The target was NirD, the small subunit of nitrite reductase, from an unclassified Endozoicomonas; the sequence used may represent a single domain.

Target sequence: MKWNTVCSLHDILPGTGVCAQLKTAHVAIFRPEKNDQLFALSNIDPLSGSSVMSRGLIGDKNGEFYLASPLLKQRYLLASGQCLDNDDLKLTTFEVRVQGDKVQIKL

Starting 70-residue minibinder: GRREEFVIEVSRFDDSRERLREKLREVSGRSDLDDVRAVLILVEGNRRTIFYEAEEGDREYRFIIVIEEN

Co-folded model of the target and the binder:
């Protein structure tokens, strides 16, 4: 596994997500606030099989950020991928970092 | 809304915020683009393609920057 540079931090507007499509995975990267905190999750919606999660909305519940699926409205914690609405659903998470203004994903 | 699209190919791109905005202004002729953001990044070997969206009033703009390292 290695760190892959995908974009610069300023490419990700605070409050939004972006899809990084690599050979081995489609990864949704979310930037909840105007800082360096990022979360990377599978872009594949586990219920629909569609690569759409980066288009979902970011919410906050009791200080924990979550992602609302754009198609099916299930909510997944950004930190763990655990679905808040169905204990049997979980998104794969990926390691993500900011190094010298570059956003990198470990794959 | 109405959408305009620009394709930009470079061999090496300094994607600092200021230089990105300068490039977008150069190709579109617009100086007041709002909410410039990446929405999709394709990583294919030494090639990255970054799809940006931006807005100006009711108009939507898409920029596609193809970056290839030699």
């Amino acid at each position: 596994m290695k760190w892959n540079t995908v974009c610069s931090l300023h490419d990700i507007l605070p409050g939004t997500g972006v899809c990084a499509q690599l050979k081995t995975a489609h990864v949704a990267i979310f930037r909840p606030e105007k800082n360096d905190q990022l979360f990377a999750l599978s872009n594949i919606d586990p219920l629909s099989g569609s690569s759409v999660m980066s288009r979902g909305l970011i919410g906050d519940k009791n200080g924990e950020f979550y992602l609302a699926s754009p198609l099916l409205k299930q909510r997944y914690l950004l930190a763990s991928g655990q679905c808040l609405d169905n204990d049997d659903l979980k998104l794969t998470t990926f390691e993500v970092r900011v190094q010298g203004d570059k956003v990198q994903i470990k794959l | 809304g109405r959408r305009e699209e620009f394709v930009i190919e470079v061999s090496r791109f300094d994607d600092s915020r200021e230089r990105l905005r300068e490039k977008l202004r150069e190709v579109s002729g617009r100086s007041d683009l709002d909410d410039v953001r990446a929405v999709l990044i394709l990583v294919e070997g030494n090639r990255r393609t970054i799809f940006y969206e931006a807005e100006e009033g009711d108009r939507e703009y898409r920029f596609i920057i193809v970056i290839e390292e030699n």

The site on NirD comprised strand residues T5–S8, T16–L22 and K102, helical residues H10 and D11, and loop residues L13 and K23. All structures and outcomes described here were computed, and none was measured. Each design carried one binder mutation and was compared with the template, the best design up to that point, beginning with the starting sequence.

## Design 1: L20H

L20H scored below the template. L20, in binder helix 1, had only grazed target H10 and D11, and histidine made no lasting contact with NirD. So small a change at the interface did not readily explain the drop, although a polar ring may have suited the binder's own packing less well.

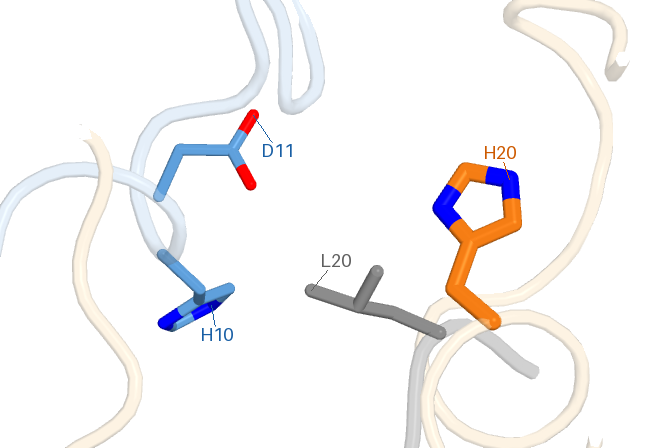
L20H beside target H10 and D11, with the old side chain in gray, the new one in orange and target residues in blue. Only one of the repeated predictions is pictured each time, with dashes for its possible hydrogen bonds; only those that persist from model to model count as bonds in the text.

## Design 2: Y52Q

With Y52Q, the design fell far below the template. Y52, in binder strand 3, had lain against target D11 and hydrogen-bonded to it, whereas the variant could not be placed reliably on NirD. Glutamine can also donate hydrogen bonds, but it probably lacked the reach and rigid packing surface of tyrosine.

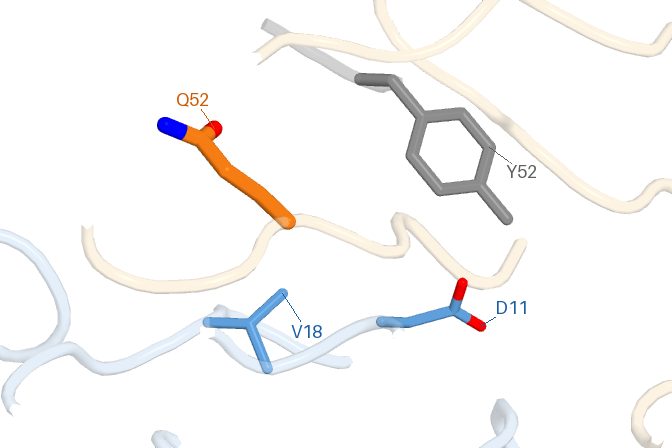
Y52Q laid onto the earlier pose, with target D11 and V18.

## Design 3: D35N

D35N also scored far below the template. Binder loop residue D35 had rested against target L13, and with asparagine the predicted binding mode became uncertain. That contact did not explain why a residue of nearly the same shape fared so poorly; the negative charge may have helped to organize the loop.

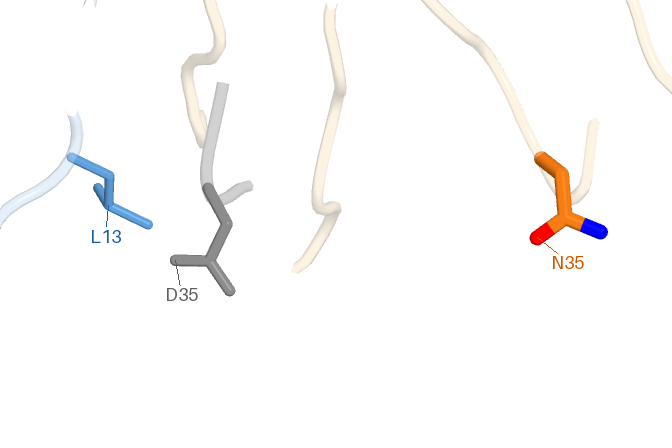
D35N superimposed on the earlier pose, near target L13.

## Design 4: R17V

R17V scored about level with the template and was not retained. R17, in binder helix 1, had contacted target H10 and formed a backbone hydrogen bond there, while valine had no persistent partner. New contacts elsewhere may have compensated: binder F13 met target V6, and binder R37 lay against target T16 and hydrogen-bonded to the G17 backbone.

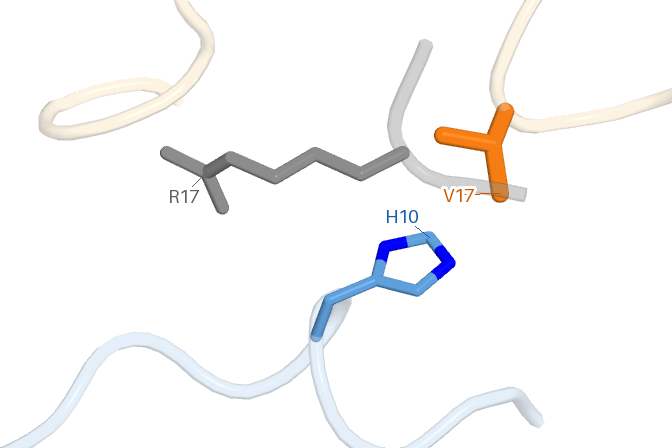
R17V next to target H10.

## Design 5: R37Y

The R37Y design scored far below the template. R37, in binder strand 2, had leaned on target L13, but the tyrosine variant gave no dependable model of the complex. A long, flexible arginine can lay its aliphatic stem along a leucine while leaving its charged tip free, which a rigid ring presumably could not imitate.

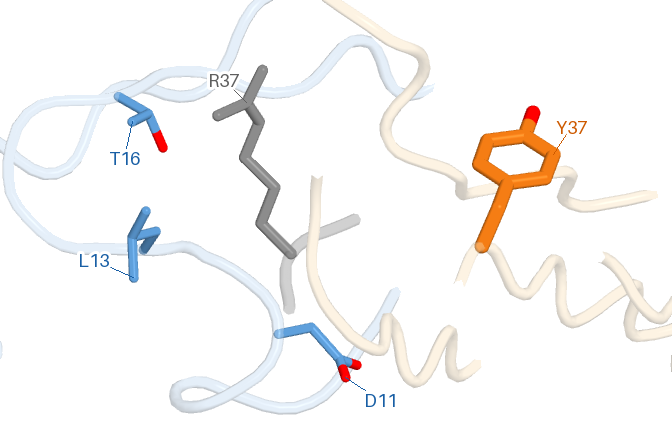
R37Y overlaid on the earlier pose, with target D11, L13 and T16.

## Design 6: I41R

I41R left the design far below the template. I41, in binder strand 2, had nestled among target V6, C7 and V18 while its backbone paired with C19 and Q21. With arginine, no trustworthy docking arrangement emerged. A long, charged side chain was probably difficult to bury in this compact, nonpolar patch.

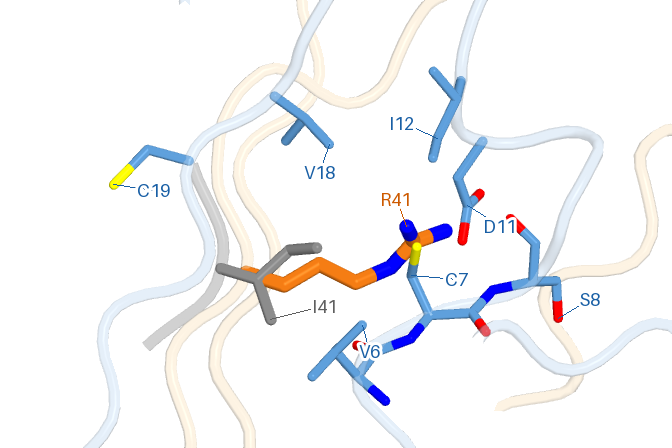
I41R laid onto the earlier pose, among target V6, C7, S8, D11, I12, V18 and C19.

## Design 7: F13L

F13L scored above the template and replaced it. F13, in binder helix 1, had made no consistent contact with NirD, whereas leucine settled against target C7 and K102. In addition, binder R17 gained a hydrogen bond to the target H10 backbone, and binder R37 met target T16 and bonded to the G17 backbone. The smaller aliphatic side chain may have let the helix seat more snugly.

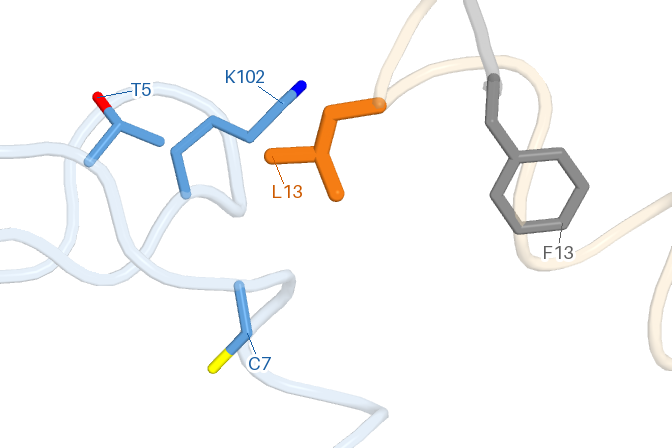
F13L with target T5, C7 and K102, the old binder laid onto the new pose.

## Design 8: I41W

On the F13L template, I41W scored far below its parent. Tryptophan kept the strand's backbone bonds to target C19 and Q21 and the contacts with V6, C7 and A20, and it added a hydrogen bond to D11, but it lost V18. Elsewhere, binder L13 parted from target C7, binder R37 no longer lay against T16, and binder A38 lost its backbone bond to D11. Like arginine, the indole appeared too large for this position.

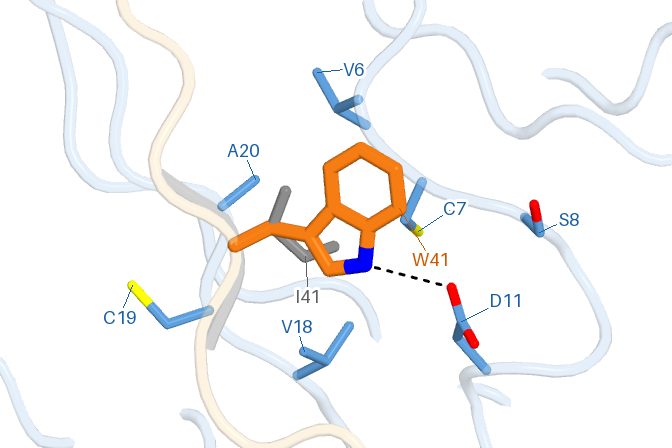
I41W among target V6, C7, S8, D11, V18, C19 and A20.

## Design 9: D34I

D34I scored on a par with the template, which was kept. Both aspartate and isoleucine at this binder loop position only brushed target L13. The residue seemed too peripheral for added hydrophobicity to matter.

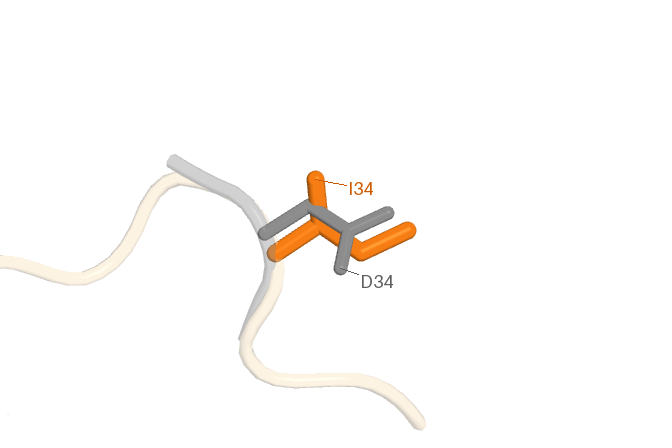
D34I, with no target residue close enough to be drawn.

## Design 10: V39I

V39I made no appreciable difference to the score and was not carried forward. Either residue, in binder strand 2, formed a backbone hydrogen bond with target C19. Both are β-branched and suit a strand, and the extra carbon of isoleucine found no new partner.

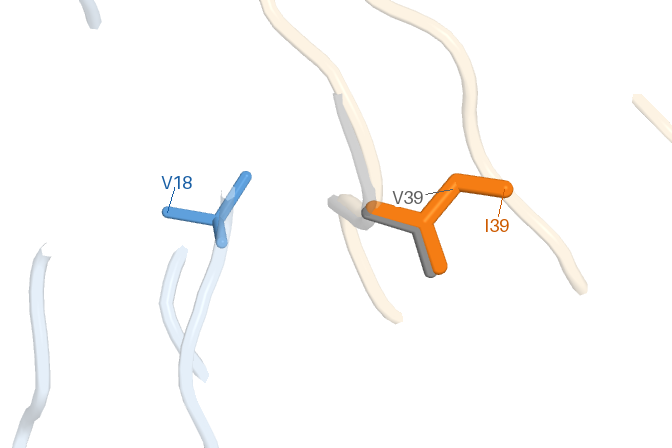
V39I beside target V18.

## Design 11: R48A

The R48A design scored about the same as the template and was set aside. R48, in binder strand 3, had hydrogen-bonded to the backbone of target T5 and lain against V6, and alanine kept neither interaction. These contacts apparently contributed little to predicted binding, perhaps because ordering a flexible arginine offset their benefit.

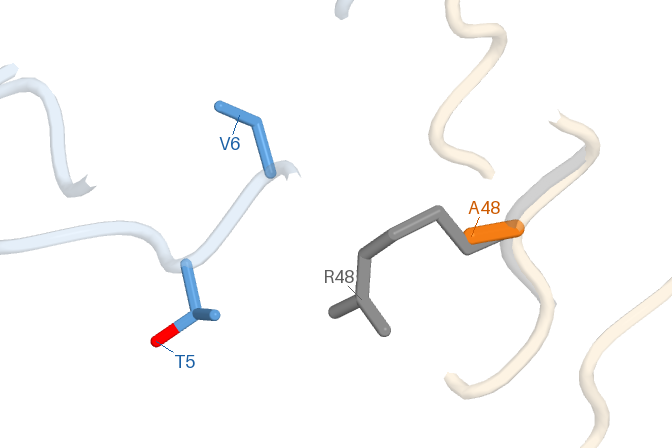
R48A near target T5 and V6.

## Design 12: R48I

R48I scored above the template, making F13L/R48I the new template. Isoleucine gave up the hydrogen bond to target T5 and only skimmed T5 and V6, and binder V39 lost its backbone bond to target C19. The contacts therefore did not account for the gain. Since alanine had been neutral, removing arginine was not sufficient; the β-branched isoleucine may have stabilized binder strand 3.

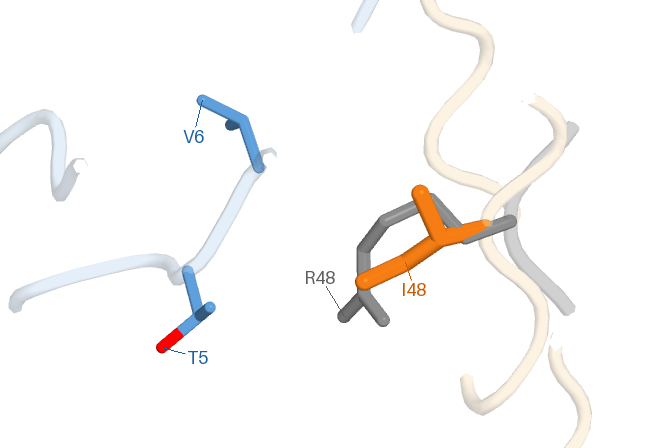
R48I alongside target T5 and V6.

## Design 13: D34E

With D34E, the score was essentially unchanged and the template stood. Glutamate, like aspartate, had only marginal contact with target L13. Together with D34I, this suggested that neither length nor charge mattered much at this loop position, in contrast to the sensitivity of neighboring D35.

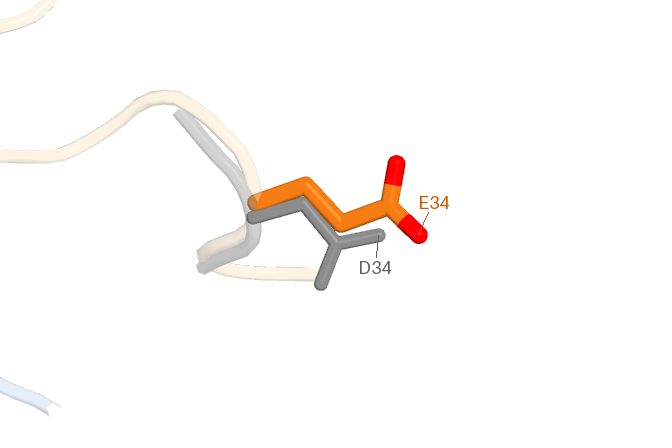
D34E, which had no target residue near enough to show.

## Design 14: L42Y

L42Y scored roughly even with the template and was not adopted. Leucine and tyrosine, in binder strand 2, each rested against target Q21. Side chains alternate faces along a strand, so this one pointed away from the patch occupied by binder I41 and evidently had room for a ring.

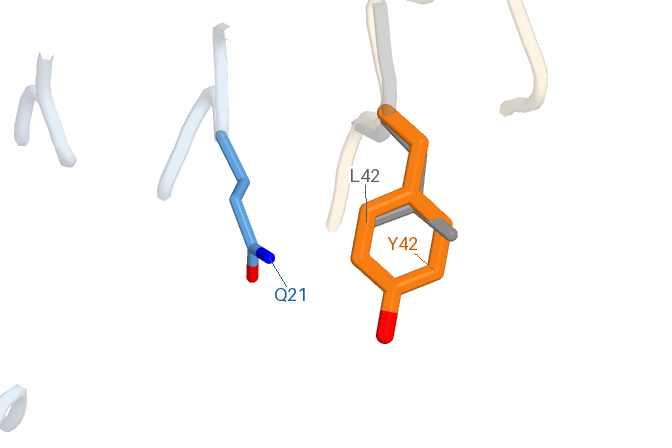
L42Y against target Q21.

## Design 15: Y52P

Y52P dropped the design far below the template. The variant could not be positioned on NirD with confidence, and proline had no means of reproducing the tyrosine's packing and hydrogen bond with target D11. It also lacks a backbone NH and may have distorted binder strand 3. As with glutamine, the result pointed to a need for the phenolic side chain.

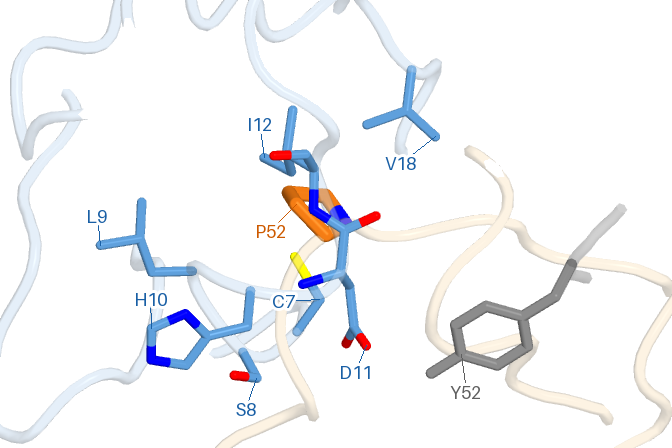
Y52P overlaid on the earlier pose, with target C7, S8, L9, H10, D11, I12 and V18.

## Design 16: R17K

Although it preserved the charge, R17K scored far below the template. By this stage binder R17 lay against target S8 and H10, hydrogen-bonded to the H10 backbone and formed a salt bridge with D11. Lysine retained only a glancing contact with H10, probably because its single amine could not span the partners of a guanidinium group. Valine had been tolerated here, but in the starting design, before this network had formed.

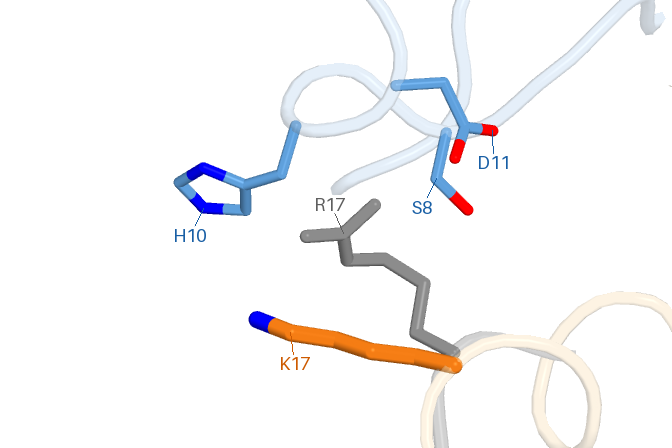
R17K with target S8, H10 and D11.

## Final design

The best design overall was F13L/R48I, which scored above the starting minibinder and had a confidently predicted interface.

Final sequence: GRREEFVIEVSRLDDSRERLREKLREVSGRSDLDDVRAVLILVEGNRITIFYEAEEGDREYRFIIVIEEN

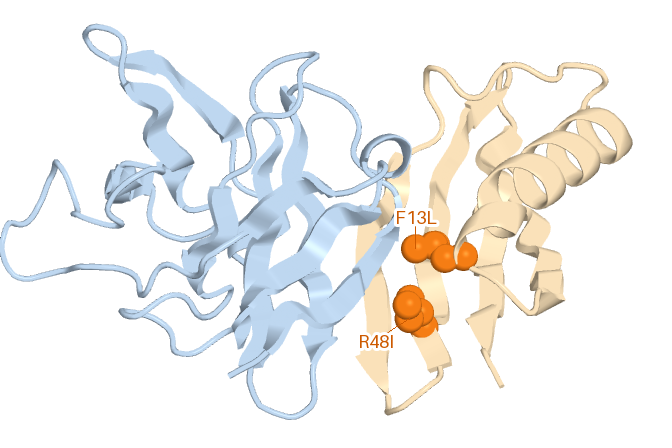
The final complex, with the target in pale blue, the binder in pale orange and the side chains that differ from the start as orange spheres.

## What NirD favored in a binder

The predictions favored a binder strand paired with the target backbone, through A38 at target D11 and through I41 and V43 at target C19 and Q21. Binder position 41 called for a compact hydrophobic side chain against target V6, C7, V18 and A20. Target D11 was best served by binder Y52 and, in the later template, R17, while binder R37 covered target L13 and T16 and bonded to the G17 backbone. Leucine was preferred over phenylalanine at binder position 13, facing target C7 and K102, with binder D14 forming a salt bridge to K102. Isoleucine at binder position 48, aspartate at 35 and leucine at 20 were also favored, for reasons the contacts left unclear.

The models argued against large or charged residues at binder position 41, a tyrosine at 37, and the loss of Y52. Even the conservative D35N and R17K were strongly disfavored. Binder positions 34, 39 and 42 tolerated the mutations tried, without predicted benefit.